Tuning a minibinder against a Paracoccaceae acetyltransferase

Our target is an acetyltransferase from Paracoccaceae, possibly just one domain of it: MDADGVRRIVAHGGLLPRKRRRAHVGEVVLIVHDDHVGRGYGASVLRALLDLADNWLGLRRLELEVNADNLFAIRLYERHGFVVEGTKRGDVLRAGELIDSHVMGRLRDTPQRKTVQPGETG

Our starting binder has 93 residues: SDEAKKYVEELLEGVEKLLEKLSDGFAFFVIVFIEDGEPDVSVAPLGSKAKKFAREDIEALREVLEELEEEEDSEEVYERVFEIYQELLEKYA

In silico complex, binder last:
């Protein structure tokens, strides 16, 4: 038995592709456990989900919801191209208080083609 | 313990959020960061192709997590949680 300790999950996430006319859209769910905030774990999960979405699934839009007072998560998402697109007022009840949620979206251009340039315009 | 209970509750919150978003059987990748006795982080590699997780697999995960809420031994909880997440990832690798 090696000397590794008990392994703990410190962050997890999911990517939920939409269907039909929204097949280019994915919803992101990301949870970073409170004891591990600020250690880059959330960014690592998010980057893996973005790589999957962008480079293997070809999704053109990602969206998520985040409590409006979760400034660390909002900054993380903004650093990765998400923009607040709207706010759901009073969306979540917490300890007798109504908390707003932001809807954030990330939209990217069509993935680039690898091309061999046969002839060029003159 | 209170620590293990908090850990499972946070995982359950995430799982419930995913179940609320699933309208039918859709797959997603669950990324697990592994923390051992040293401050290292292991990222489970995502396969080059996404595989759809059946809703039933996510509900099974929730059921295991609910059972673990009552477990007193925090090390048993951490090990069982890691095992079920790894089994899920390997199923869809």

The site centers on the target's strands, around R8 to L16, with helical residues such as Y41 nearby. The binder's first helix lies against target I9, H12, V29 and H33, while its third helix covers target V6 to I9. Every structure and binding effect we discuss is computed rather than measured. Each candidate is built on the best design so far, which we call the baseline.

1. We begin in the binder's first helix with L11K, and predicted affinity decreases sharply. The leucine rests against target H12 and H33; with lysine, no reliable complex emerges. A charge is probably hard to accommodate against those rings.

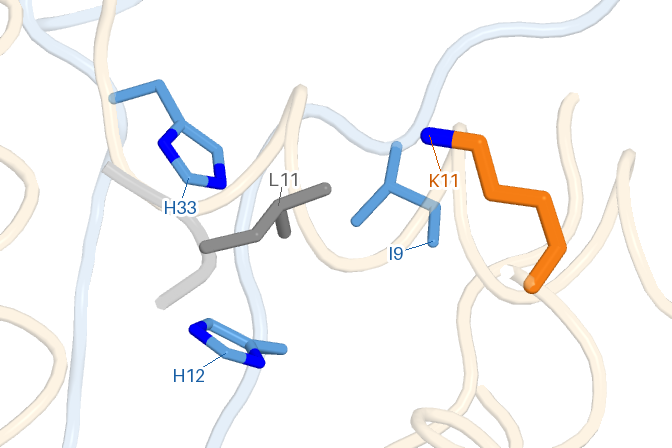
L11K overlaid on the earlier pose near target I9, H12 and H33, with the old side chain gray, the new one orange and the target's residues blue. Dashes in these pictures mark polar contacts in a single prediction; only those that persist from model to model count as bonds in the text.

2. F29K, in the binder's first strand, comes out ahead in the prediction and becomes the baseline. Phenylalanine only grazes target G13 and G14, and lysine is equally peripheral beside H12 and G13. Elsewhere, binder L11 gains packing against target I9, while binder D24 loses its salt bridge to target K19. The local contacts don't explain the gain.

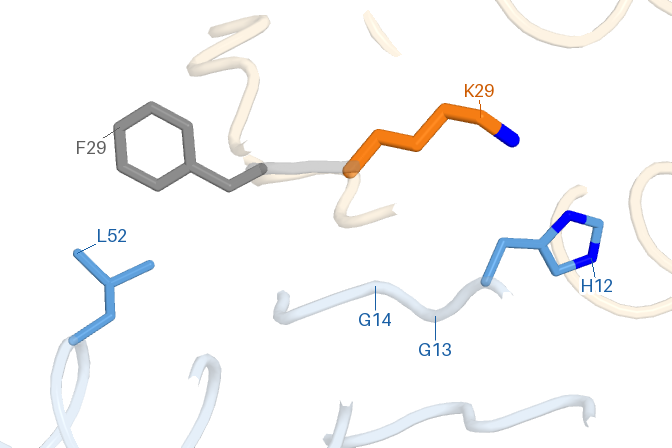
F29K beside target H12, G13 and G14.

3. Back in the first helix, E10Q is predicted to impair binding severely. The glutamate leans on target H33 close to the negative D35, so neutralizing it might sound helpful. Yet the glutamine version cannot be placed with confidence, for reasons the contacts leave unclear.

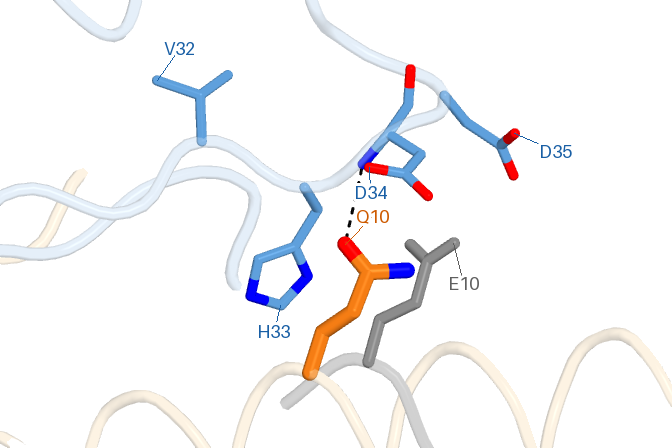
E10Q near target H33, D34 and D35.

4. Next come Y7D in the first helix and E75A in the third, and this candidate ranks far lower. Binder Y7 lies against target R8 and hydrogen-bonds to the backbone of I9, while binder E75 touches target A3 and V6. With both replaced, the binding arrangement becomes uncertain. Losing the tyrosine is a plausible cause, but we cannot separate the swaps.

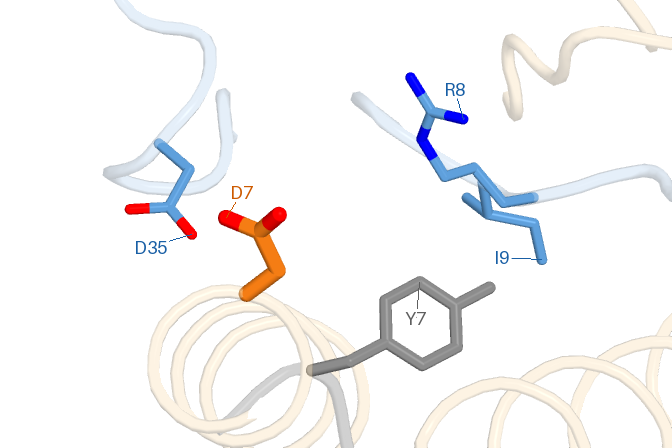
Y7D overlaid on the earlier pose, near target R8, I9 and D35.

5. With E35A, in the first strand, predicted affinity is essentially unchanged. Glutamate presses against target R7, whereas alanine only brushes G5 to R7. That packing appears dispensable, but the baseline keeps E35.

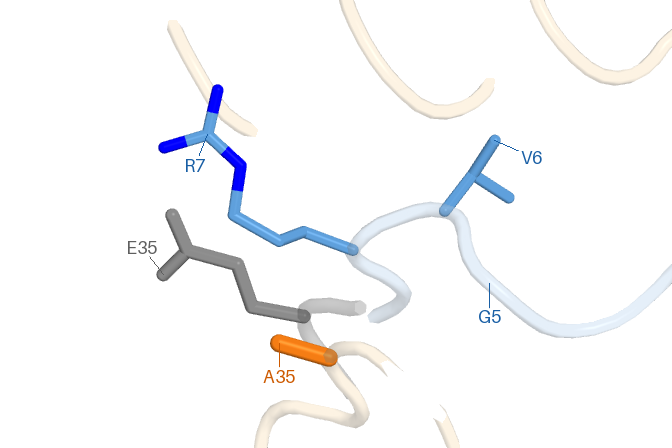
E35A beside target G5, V6 and R7.

6. V30M, on the same strand, makes the modelled interaction much weaker. The valine pairs its backbone with target G13 and sets its side chain against V45 and L49 in a target helix. Methionine yields no convincing complex, suggesting that this spot suits a short, branched side chain.

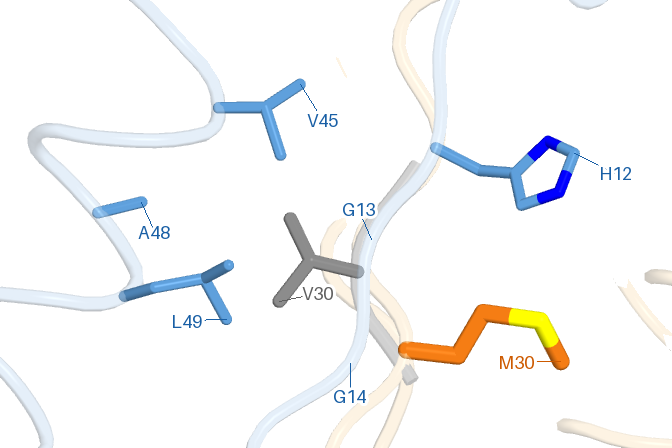
V30M among target G13, V45, A48 and L49.

7. Farther along that strand, F33Y is predicted to improve binding, and we carry it forward. Either ring sits against target R7 and I9, and the added hydroxyl shows no hydrogen bond to the target. Binder V30 and V32 gain packing against target A48 and Y41, respectively, so the benefit may come from how the strand settles.

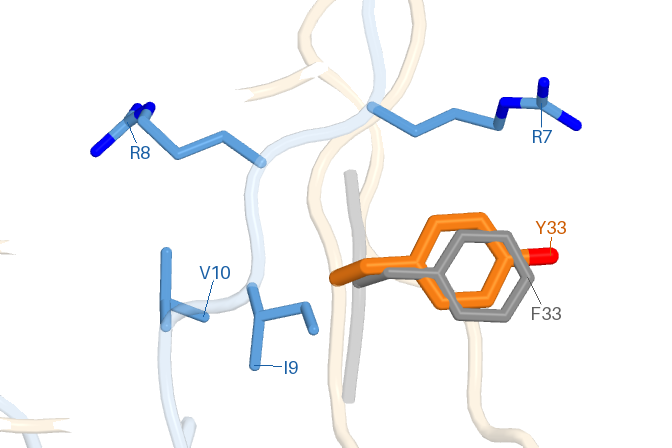
F33Y alongside target R7 to V10.

8. Next door, V32L falls far behind in the prediction. Like valine, leucine makes backbone hydrogen bonds with target V10 and A11 and nestles against V10, Y41 and V45. It even adds packing against target A11 and S44. However, binder Y7, L18 and V30 lose packing against target I9, L16 and A48, respectively. Perhaps the extra bulk shifts the whole binder.

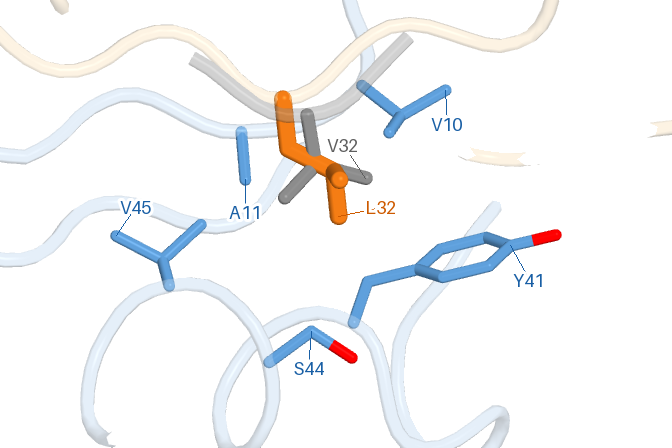
V32L among target V10, A11, Y41, S44 and V45.

9. Now we combine L11M in the first helix with K29L in the first strand, and the candidate ranks lower. Methionine keeps leucine's contacts with target I9 and H33 and adds H12, while binder position 29 remains marginal beside target G13. Among other shifts, binder D24 loses a backbone hydrogen bond to target K19. This pair alone cannot tell us which swap costs more.

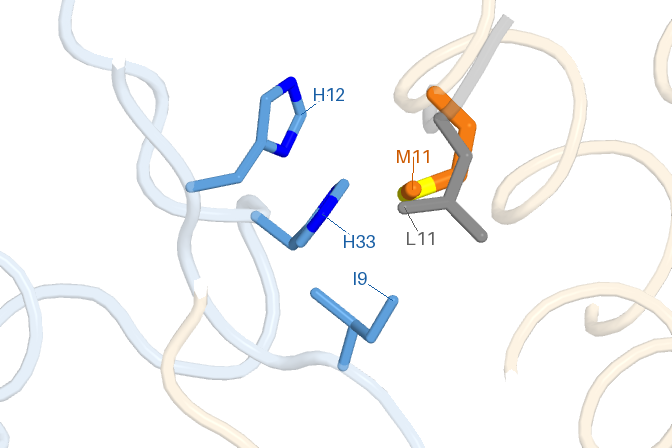
L11M, one swap of the pair, near target I9, H12 and H33.

10. Take L11M alone, and predicted affinity increases, giving us a new baseline. Methionine holds on to target I9 and trades H33 for H12. Its flexible, uncharged chain may follow this surface better than leucine, without the penalty of lysine's charge. The comparison also points to K29L as the liability in the previous candidate.

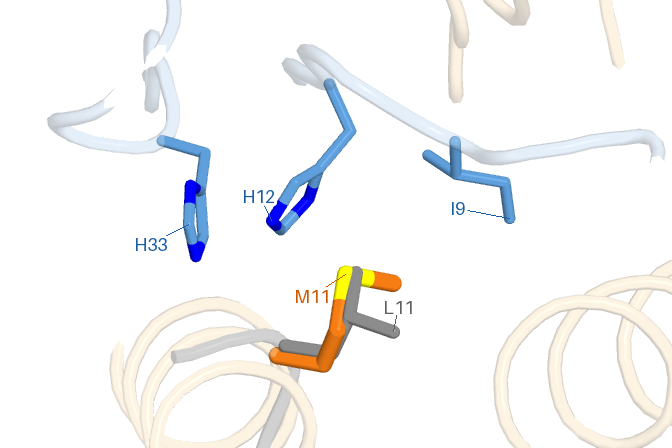
L11M alone, near target I9, H12 and H33.

11. G14A in the first helix, together with K29L, makes the modelled interaction stronger, and both swaps join the baseline. Glycine scarcely reaches target H12 and I31, but alanine's methyl group rests against them. Binder position 29 still only skims the target. This candidate differs from candidate 9 by G14A alone, so alanine earns the credit, probably by filling a small gap and steadying the helix.

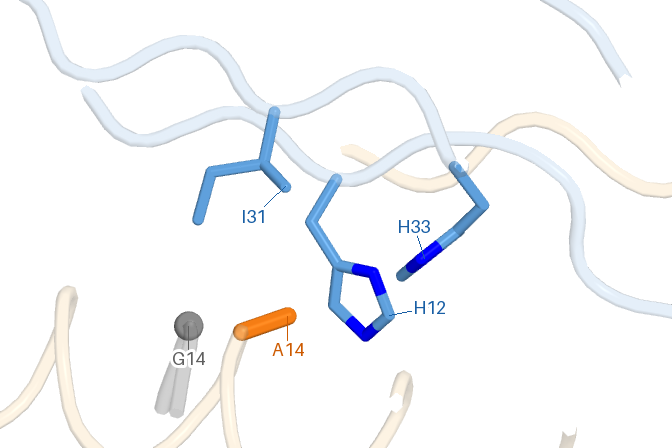
G14A beside target H12, I31 and H33.

12. In the third helix, Y78D with V81D is predicted to impair binding greatly. Binder Y78 covers target V6 and R8, and binder V81 lightly touches target I9. With the aspartates, no dependable pose remains. Lost aromatic packing or charge beside nonpolar groups could be responsible, and neither swap is tested alone.

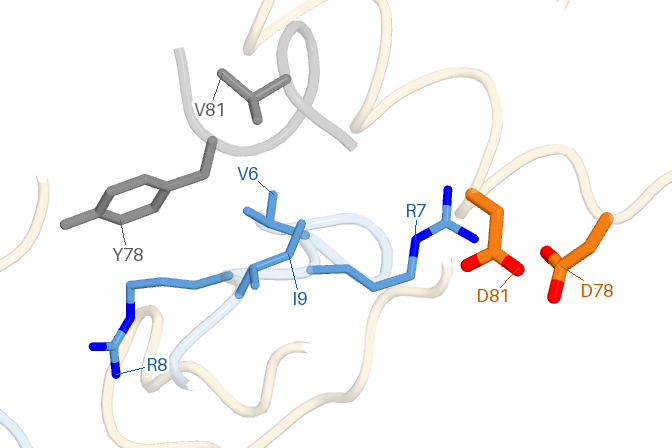
Y78D and V81D overlaid on the earlier pose, along target V6 to I9.

13. We return to the first strand with V30H, which ranks far lower. Histidine retains valine's backbone pairing with target G13 and its packing against G13, V45 and L49. Farther away, binder Y85 loses its hydrogen bond and packing with target H12. As with methionine, a larger side chain may disturb the fit.

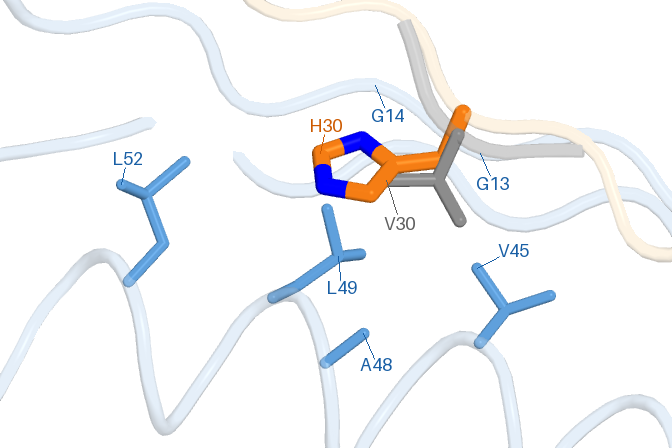
V30H among target G13, V45 and L49.

14. With F82V, in the third helix, predicted affinity decreases steeply. Phenylalanine spans target R7 and I9, whereas the valine version has no well-defined placement. Valine is hydrophobic too, but presumably lacks the ring's reach.

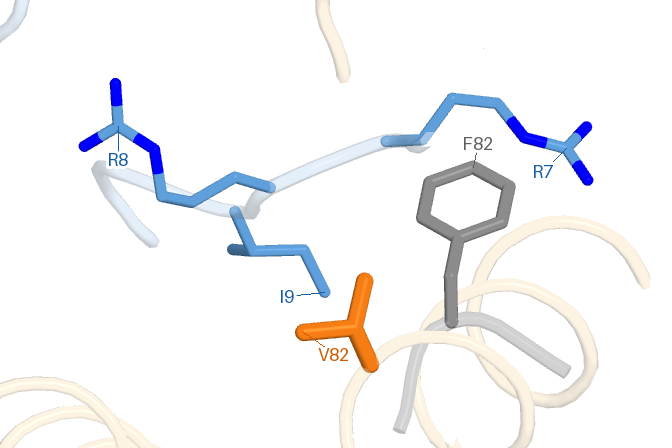
F82V overlaid on the earlier pose, near target R7, R8 and I9.

15. K21M, in the first helix, comes out far behind in the prediction. Lysine forms salt bridges with target E27 and E65 while lying against V29. Methionine keeps target V29 and adds G14 and L16, but cannot pair with the acids. The new packing apparently fails to repay the lost charge attraction.

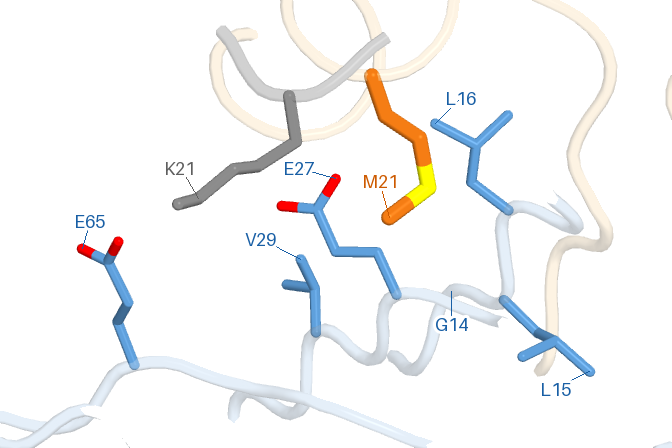
K21M among target L16, E27, V29 and E65.

16. Q86E, in the third helix, leaves the modelled interaction about as strong as before. Glutamine hardly meets target R7, and glutamate forms a salt bridge with it. The cost of drawing charges out of water may offset that attraction. The baseline keeps Q86.

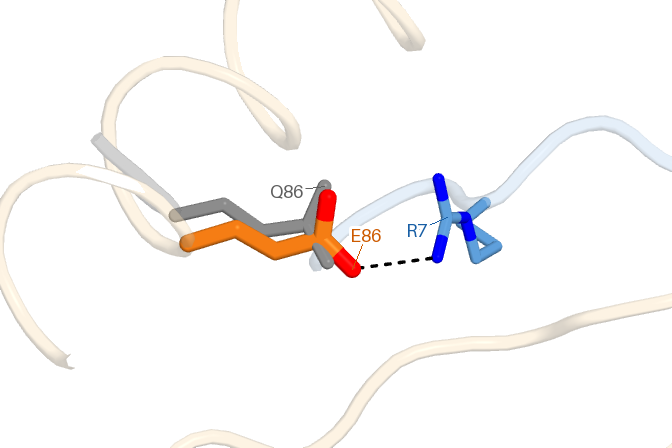
Q86E beside target R7.

Our best design is candidate 11, which ranks far higher than the start in the prediction and differs from it by L11M, G14A, F29L and F33Y: SDEAKKYVEEMLEAVEKLLEKLSDGFAFLVIVYIEDGEPDVSVAPLGSKAKKFAREDIEALREVLEELEEEEDSEEVYERVFEIYQELLEKYA

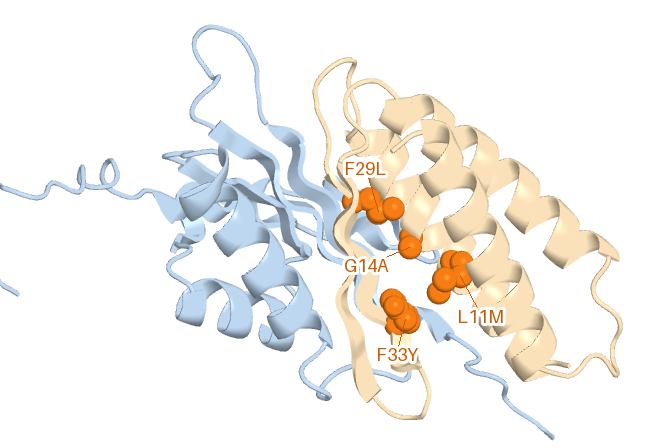
The final complex, with the target pale blue, the binder pale orange and the side chains changed from the start as orange spheres.

So what does this target want? The predictions favor a binder strand whose F28, V30, V32 and I34 pair backbones with the target's R8 to L15 stretch. They favor compact valines at binder positions 30 and 32, and tyrosine at 33. Binder L29 is carried along without evidence that it helps.

In the binder's first helix, they favor methionine at 11 and alanine at 14 against target H12, and lysine at 21 facing target E27 and E65. They also favor keeping binder E10 and the aromatic cover over target V6 to I9: binder F82 and, on the less direct evidence of paired swaps, Y7 and Y78.

The changes they argue against in the binder are extra bulk at 30 or 32, a small side chain at 82, new charges at the packing positions along target I9 and H12, and removing the charge at 10 or 21.